Reading a minibinder interface on an Agenet-like domain

The surface this binder covers is a patch of short strands and loops on an Agenet-like domain-containing protein from Pseudomonadota, with aromatic, aliphatic and acidic side chains lying close together. The binder is a helical protein of 88 residues. All structures and outcomes here are computed, so better or worse binding means predicted interface quality, untested by experiment.

Target sequence: MKSKIFLAAGILAALVTSASAQTVGDWVLGNYKGGAYWFPGVVEKTGNGTVTVVYDDGDRETVGLTAVRPYDWMIGMKVECNFQGQGNWYPGTISALAGETIGIAYDDGDKETTKTGRCRSR

Starting binder: NQEEKRVAIARFLRKNQPPGRDEEGAIENPEGVIEEFIESNPPEEIERFLSDNGISEEEFREFYRDFVESRAERMRRRLEEERQEEEQ

Predicted structure:
Amino acid sequence: MKSKIFLAAGILAALVTSASAQTVGDWVLGNYKGGAYWFPGVVEKTGNGTVTVVYDDGDRETVGLTAVRPYDWMIGMKVECNFQGQGNWYPGTISALAGETIGIAYDDGDKETTKTGRCRSR
Amino acid sequence: NQEEKRVAIARFLRKNQPPGRDEEGAIENPEGVIEEFIESNPPEEIERFLSDNGISEEEFREFYRDFVESRAERMRRRLEEERQEEEQ
Repeated sequence: MKSKIFLAAGILAALVTSASAQTVGDWVLGNYKGGAYWFPGVVEKTGNGTVTVVYDDGDRETVGLTAVRPYDWMIGMKVECNFQGQGNWYPGTISALAGETIGIAYDDGDKETTKTGRCRSR
Repeated sequence: NQEEKRVAIARFLRKNQPPGRDEEGAIENPEGVIEEFIESNPPEEIERFLSDNGISEEEFREFYRDFVESRAERMRRRLEEERQEEEQ
């Protein structure tokens, strides 16, 4: 007689690979300083309930797990970018993407090739 | 150590992607993504990166394959979530 049945069912359903970017090396969007915007980077380190993100512009931040999500920028998506690095942010559409080099077709008709670290999403 | 190699590779890949990469193509042909990366970057730059970080070519390809497959799975799941949200 074996009373082993209580063990089998729960384990198989619990293999949740987190959709969050919690693995070292993941490309992520991080919620910089808890603000309204998300910036691209890479997970450099994980801790107990935290991740350290190295952003594309070189900034580094240790944040909670809800402040990162998978990097998903692709051509056709809407972002805001710091036009010519002047400190003003304008909406546009990603028109080209190669690593950290990003092309933007701004809503007002201007175009720019810039760096992903100068762009953000909601 | 393996975490340091993982970070180094991931950052190198992040900076050096060829233009026009779409995630749908990566999902269906991970090996093509790897070969395109190698063909689109100067081989001496890749060799220098590997040498500087103590990474063998085999370690690099293995990590890149795992990285591409893992990322493809995350993107596939994301696309399915979007489809389900649209149906609600």

Each mutant is built on the current lead and compared with it, beginning with the starting binder. Swaps are always in the binder, and residues on the other chain are marked as the target's.

1. The binder is altered by Arg14 to Glu and Arg77 to Gln. Its predicted grip loosens greatly, and no reliable pose emerges. In the lead, Arg14 on helix 1 lies against target Trp27, Tyr71 and Glu100 and forms a salt bridge with target Asp56. Arg77 on helix 5 only grazes the target. Putting a negative charge among those acids is the likelier cause, though the swaps are not tested separately.

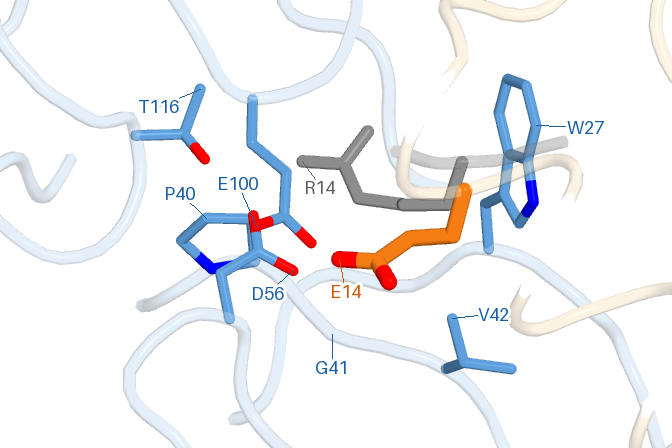
Arg14 to Glu, overlaid on the lead's pose near target Trp27, Asp56 and Glu100, with the old side chain gray, the new one orange and target residues blue. Throughout, dashed lines are the polar contacts of just the one model drawn; a bond that most other predictions lack is treated as absent in the text.

2. Glu3 to Arg, Arg14 to Tyr, Arg71 to Gln and Arg77 to Lys: probably a far worse binder, again without a trustworthy pose. Glu3 on helix 1 normally touches target Val24, while Arg71 on helix 5 rests on target Trp27 and hydrogen bonds to the backbone of target Tyr71. Tyrosine at 14 offers a ring for packing but cannot replace the salt bridge. The loss could come from either side of the tryptophan.

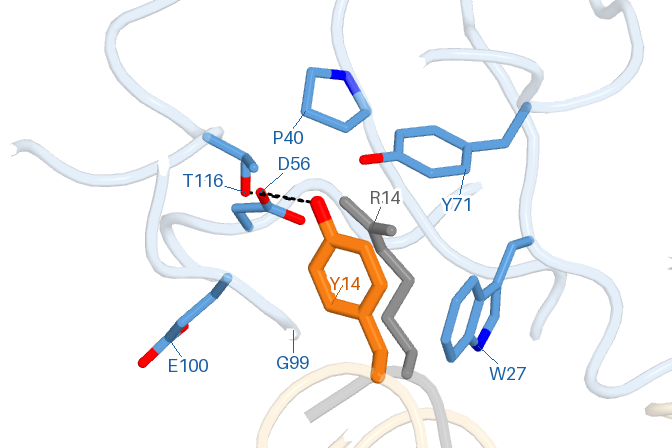
Arg14 to Tyr, with target Trp27, Asp56, Tyr71 and Glu100.

3. Let's talk about Gly20 to Trp with Phe67 to Trp. The pair hurts predicted binding. Loop position 20 makes no lasting contact before or after. On helix 5, Trp67 keeps the phenylalanine's contact with target Trp27 and adds a hydrogen bond to the backbone of target Gly25. Gln17 gains a backbone hydrogen bond with target Gly99 but loses its packing there, and Arg6 leaves target Val24. The extra bulk may disturb the fit more than the new bonds repay.

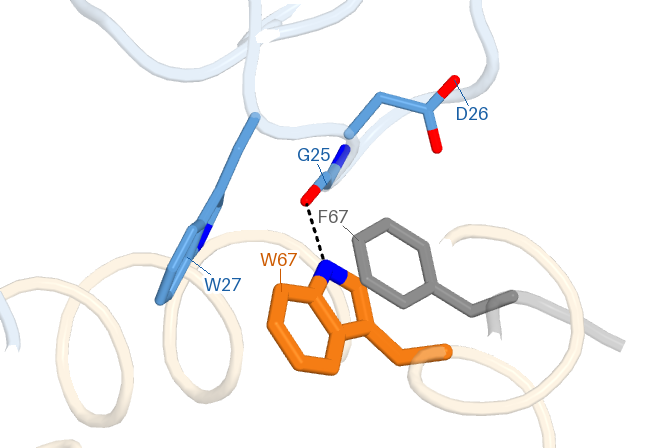
Phe67 to Trp beside target Gly25, Asp26 and Trp27.

4. With Glu3 to Thr and Arg14 to Asn, predicted affinity goes sharply down, and the binder cannot be placed with confidence. Threonine could plausibly still meet target Val24. Asparagine, though, is short and neutral, with neither arginine's reach along target Trp27 nor its charge for target Asp56.

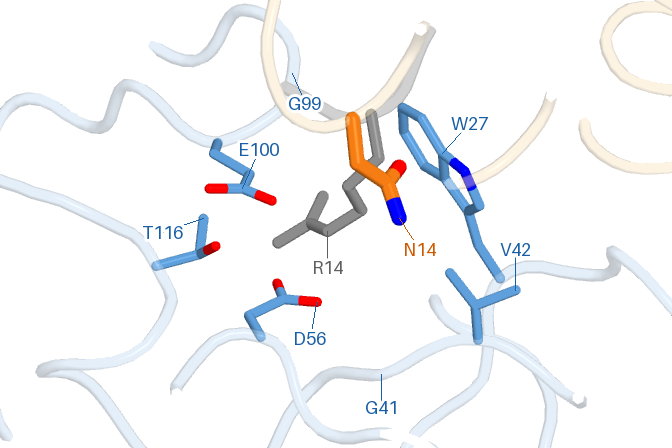
Arg14 to Asn among target Trp27, Val42, Asp56 and Glu100.

5. This mutant carries Glu3 to Tyr and Gln17 to Phe. Its modelled grip stays about as it was, and the lead is kept. Tyr3 still touches target Val24, and Phe17, in the loop after helix 1, inherits glutamine's contacts with target Trp27, Ala98 and Gly99. The pose shifts: Glu23 gains a backbone hydrogen bond with target Leu97, Arg71 replaces Arg14 against target Tyr71, and Arg6 loses target Val24. Gains and losses seem to cancel.

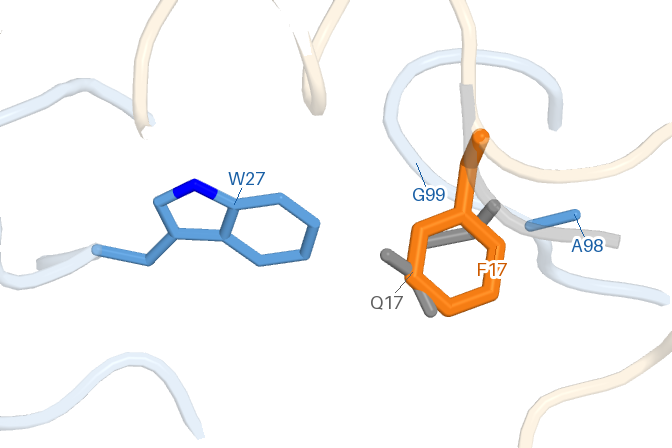
Gln17 to Phe next to target Trp27, Ala98 and Gly99.

6. Arg11 to Gln with Arg14 to Val: probably a much worse binder, with no dependable pose. Arg11 on helix 1 had rested on target Val42, and the two swaps strip positive charge from a helix facing several acids. Acidic, aromatic, polar and now aliphatic replacements for Arg14 have all lost the pose. Each came with other swaps, but the pattern suggests that this site needs a long, positive side chain.

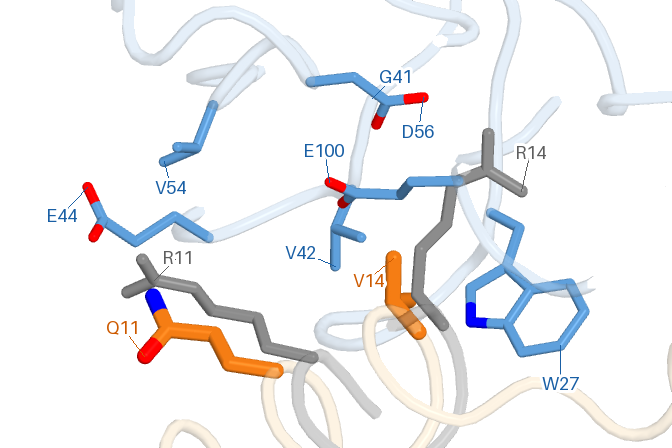
Arg14 to Val and Arg11 to Gln, overlaid on the lead's pose near target Trp27, Val42, Glu44 and Asp56.

7. Now take Phe67 to Pro and Arg74 to Gln, both in helix 5. They hurt predicted binding badly and leave the pose uncertain. The first removes a ring from target Trp27, and the second removes a salt bridge with target Asp26. Proline also lacks the backbone NH that a helix needs, so the damage may extend to the helix itself.

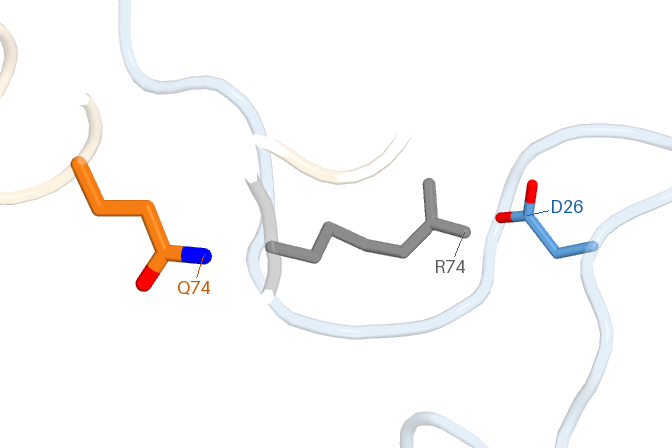
Arg74 to Gln, overlaid on the lead's pose beside target Asp26.

8. With Ala10 to Gly and Ser70 to Arg, predicted affinity goes up, and this mutant becomes the current lead. Position 10 on helix 1 gives up its packing against target Gly25 but keeps its backbone hydrogen bond to target Trp27. On helix 5, Ser70 had no stable contact, whereas Arg70 reaches far enough to hydrogen bond with target Thr23 and form a salt bridge with target Asp26. That is the more obvious gain, although glycine may also help at a close approach.

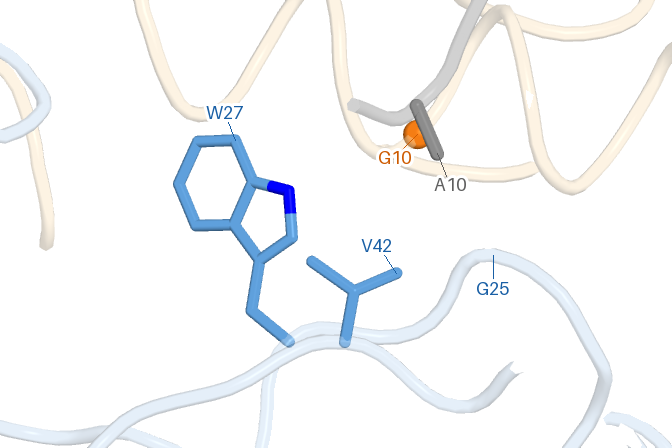
Ala10 to Gly near target Gly25, Trp27 and Val42.

9. The binder is altered by Leu13 to Val and Phe67 to Gln. Its computed grip is about the same, so neither swap is kept. The shorter Val13 on helix 1 only brushes target Trp27, where leucine made proper contact, while Gln67 still lies against that ring. Arg14 gains a backbone hydrogen bond with target Glu100, and Gly20 loses one with target Leu97. In this setting, position 67 apparently need not be aromatic.

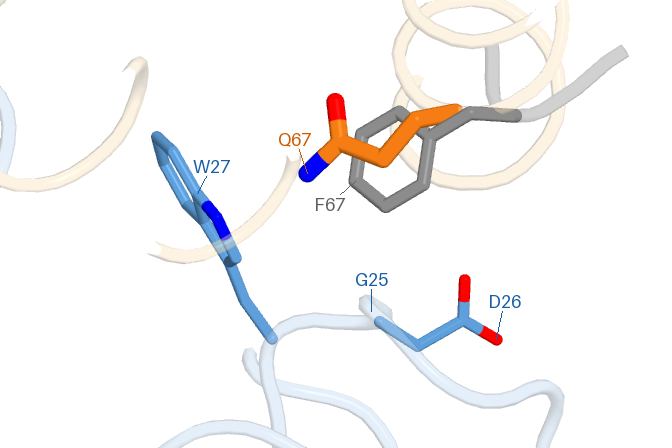
Phe67 to Gln with target Gly25, Asp26 and Trp27.

10. Leu13 to Phe with Gly20 to Phe: probably a worse binder. Both new rings reach target Trp27, but position 20 loses its backbone hydrogen bond with target Leu97, and neighboring Pro19 comes off target Ala98. Glycine allows backbone shapes that larger residues resist, so the loop may be paying for the added bulk.

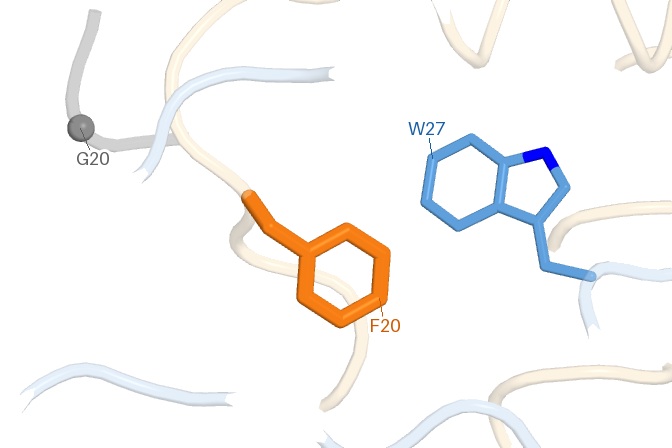
Gly20 to Phe beside target Trp27, with the old binder overlaid on the new pose.

11. Let's talk about Arg6 to Lys and Arg74 to Asn. Together they help predicted binding, and both are carried forward. Lys6 on helix 1 keeps the contact with target Val24. Asn74 stays against target Pro70 but gives up the salt bridge with target Asp26, perhaps affordable because Arg70 now serves that acid. Elsewhere, Arg14 gains a backbone hydrogen bond with target Glu100 and Phe63 meets target Gly25, while a few other packing contacts come and go. The benefit may lie in this overall reseating.

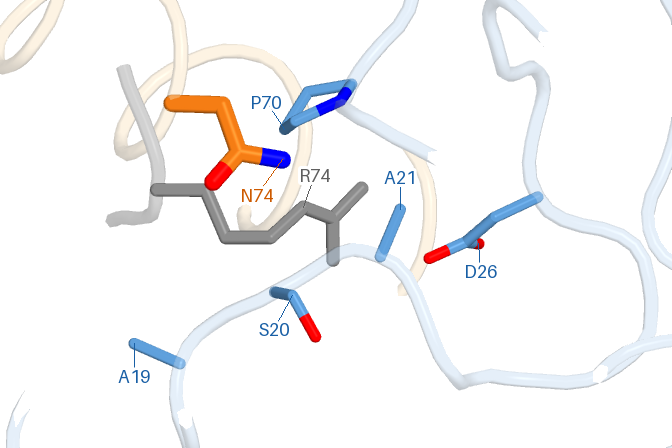
Arg74 to Asn near target Ser20, Asp26 and Pro70.

12. With Arg11 to Asn, Asp22 to Tyr, Glu23 to Ala and Arg78 to Phe, predicted affinity goes down. Asn11 still meets target Val42, and loop residue Tyr22 finds target Trp27 and Leu97, but Ala23 on helix 2 loses target Met74. On helix 5, Phe78 trades arginine's salt bridge with target Asp72 for packing against target Arg69 and Pro70. Lys15 also loses its salt bridge with target Glu100. The new nonpolar contacts seem a poor exchange for those charge pairs.

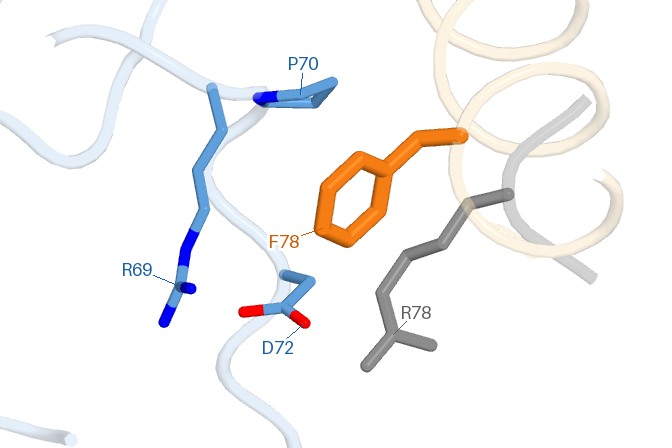
Arg78 to Phe among target Arg69, Pro70 and Asp72, with the old binder overlaid on the new pose.

13. This mutant combines Gln17 to Glu, Arg21 to Val, Glu39 to Ala and Phe67 to Gln. Its predicted grip loosens. Loop position 21 and position 39 on helix 3 have no regular contact either way. Glu17 keeps target Trp27 but loses target Ala98 and Gly99, and it brings negative charge toward an acidic surface. Gln67 hydrogen bonds to the backbone of target Gly25 but this time leaves target Asp26 and Trp27. Arg71 also loses its bond to target Tyr71, so several small losses may add up.

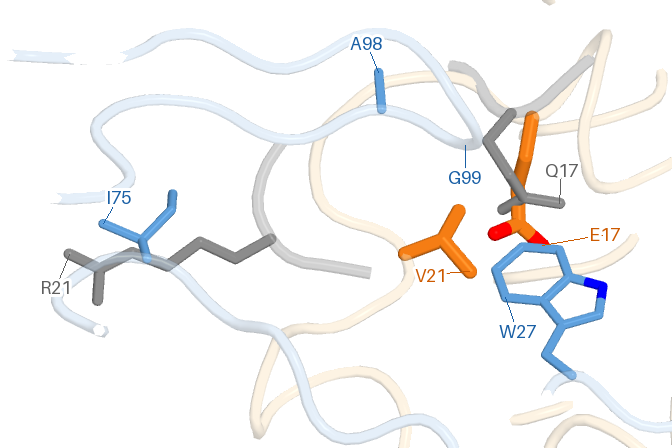
Gln17 to Glu and Arg21 to Val, with target Trp27, Ala98 and Gly99.

14. Arg11 to Leu, Pro18 to Gln, Phe67 to Glu and Leu79 to Glu: probably a far worse binder. Leu11 keeps target Val42, loop position 18 still just skims target Ala98, and Glu79 on helix 5 makes fuller contact with target Met74. The main suspect is Glu67. It hydrogen bonds to the backbone of target Trp27, but puts a carboxylate next to target Asp26, where phenylalanine had packed. Nearby, Arg70 loses its packing on target Thr23 and Arg71 its bond to target Tyr71.

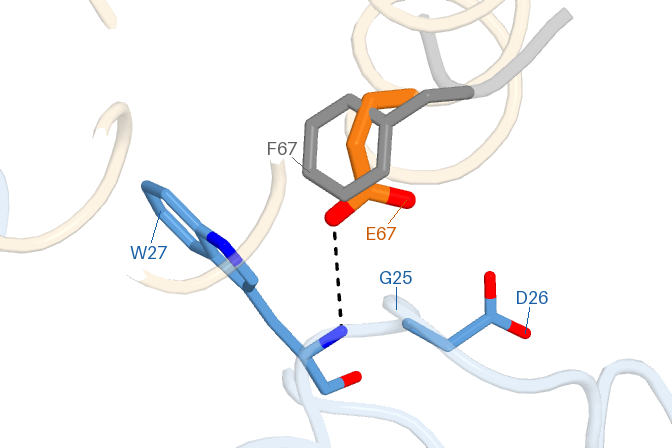
Phe67 to Glu alongside target Gly25, Asp26 and Trp27.

15. Now take Val7 to Ala, Arg21 to Val, Glu36 to Asn and Glu82 to Leu. The set helps predicted binding and becomes the current lead. Ala7 on helix 1 keeps target Glu44 and lets go of target Val24. Val21 and Asn36 (helix 3) make no lasting contact, and Leu82 on helix 5 lightly touches target Met74 and Met77. Arg14 regains target Val42, and Leu79 settles onto target Met74. A closer fit at position 7, less negative charge or better packing on the methionines could each contribute.

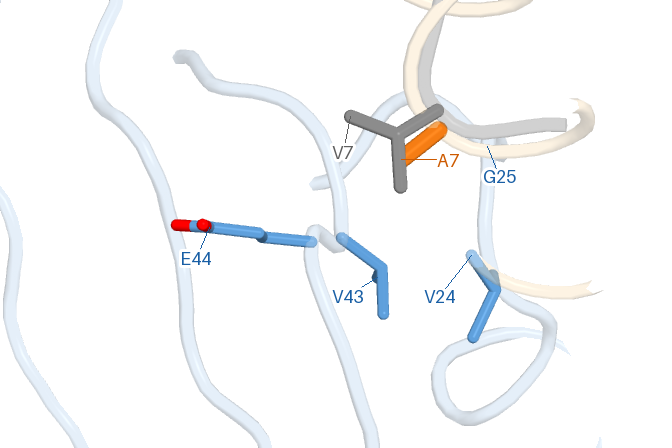
Val7 to Ala near target Val24, Gly25, Val43 and Glu44.

16. With Glu3 to Asp and Gln17 to Phe, predicted affinity goes down. Asp3 still touches target Val24, but Phe17 loses the contact that glutamine made with target Trp27. Phenylalanine held that contact in mutant 5, where the result was neutral, so its fit seems to depend on the rest of the binder. Aspartate's weaker preference for helices may also matter.

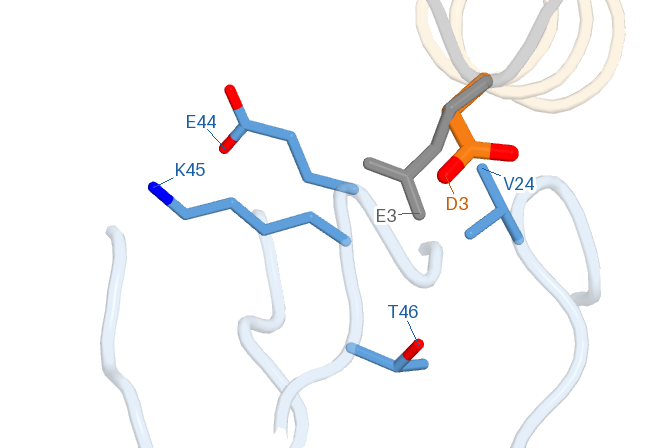
Glu3 to Asp with target Val24, Glu44, Lys45 and Thr46.

17. The binder is altered by Ala7 to Gln, Leu13 to Gly, Phe63 to Arg and Phe67 to Ile. Its predicted grip loosens severely, and no convincing pose remains. In the lead, the two phenylalanines on helix 5 cover target Gly25, Asp26 and Trp27, and both rings go at once. Meanwhile, glutamine may crowd target Glu44, and glycine in place of Leu13, which only brushed target Trp27, may destabilize helix 1.

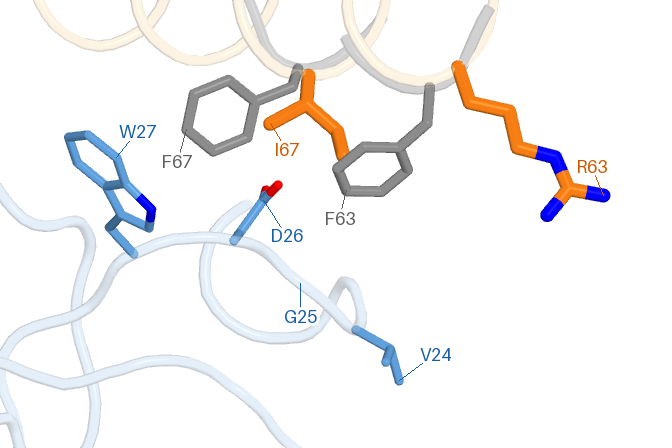
Phe67 to Ile and Phe63 to Arg, overlaid on the lead's pose near target Gly25, Asp26 and Trp27.

18. Ala7 to Gly with Leu13 to Phe: probably a worse binder. Gly7 loses target Glu44 and only grazes target Val24, Gly25 and Val43. Phe13 makes fuller contact with target Trp27 and Arg11 gains a salt bridge with target Glu44, while Phe67 comes off target Asp26. The contacts alone do not explain the drop. A second glycine close to Gly10 may make helix 1 too flexible, and both mutants with Phe13 have fared worse.

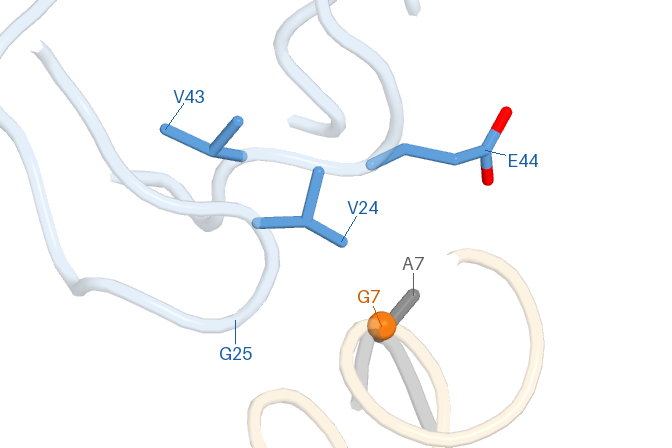
Ala7 to Gly beside target Val24, Gly25, Val43 and Glu44.

19. Let's talk about Lys6 to Asp and Arg70 to Pro. They hurt predicted binding greatly, and the pose becomes unreliable. Aspartate lacks the long carbon chain that lysine laid against target Val24, and it reverses the charge. Proline removes Arg70's contact with target Thr23 and its salt bridge with target Asp26, and probably distorts helix 5.

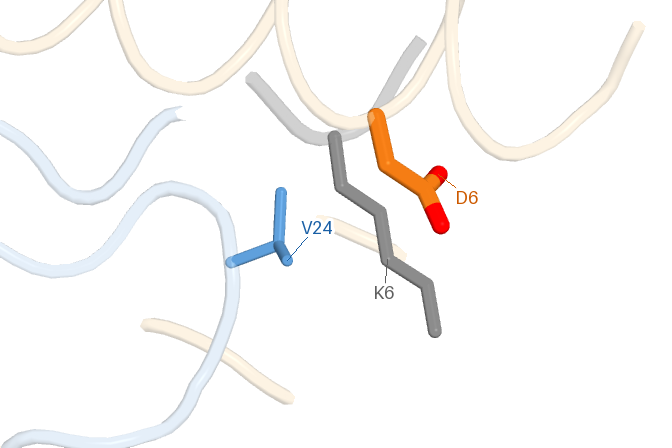
Lys6 to Asp, overlaid on the lead's pose next to target Val24.

The best design overall is mutant 15, which has a confidently modelled interface and is predicted to bind far better than the start. It carries Arg6 to Lys, Val7 to Ala, Ala10 to Gly, Arg21 to Val, Glu36 to Asn, Ser70 to Arg, Arg74 to Asn and Glu82 to Leu.

Final binder: NQEEKKAAIGRFLRKNQPPGVDEEGAIENPEGVIENFIESNPPEEIERFLSDNGISEEEFREFYRDFVERRAENMRRRLEELRQEEEQ

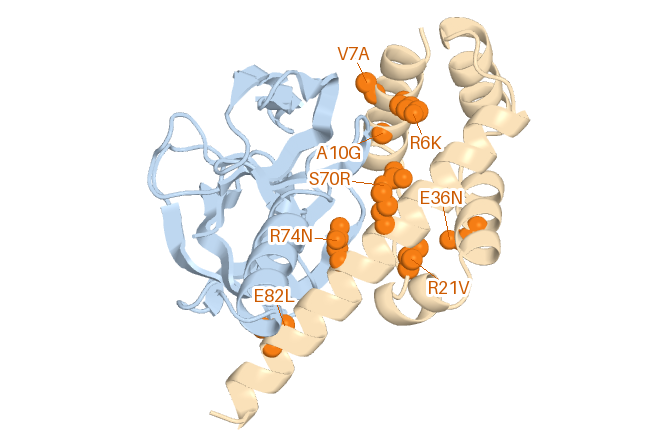
The whole final complex, with the target pale blue, the binder pale orange and side chains that differ from the start as orange spheres.

So what does this target want? The predictions favor a binder that surrounds target Trp27 and answers the neighboring acids with positive charge. Arginine at 14 has the strongest support: it lies along the tryptophan, pairs with target Asp56 and hydrogen bonds to target Glu100 and Thr116. Arg70, Arg78 and Lys15 supply salt bridges to target Asp26, Asp72 and Glu100, respectively. Gln17, Phe67 and Arg71 complete the packing around the tryptophan, with the backbone of Gly10 bonding to it.

Around that center, the models favor small side chains at 7 and 10, a long one at 6 against target Val24, phenylalanine at 63 over target Gly25, and nonpolar Met75 and Leu79 against target Met74. Position 74 can be neutral once Arg70 is present. They disfavor replacing Arg14, acids at 6, 17 or 67, proline in helix 5, further glycines in helix 1, and large rings at 13 or 20. Since every mutant combines swaps, these are inferences from patterns, firmest where they recur.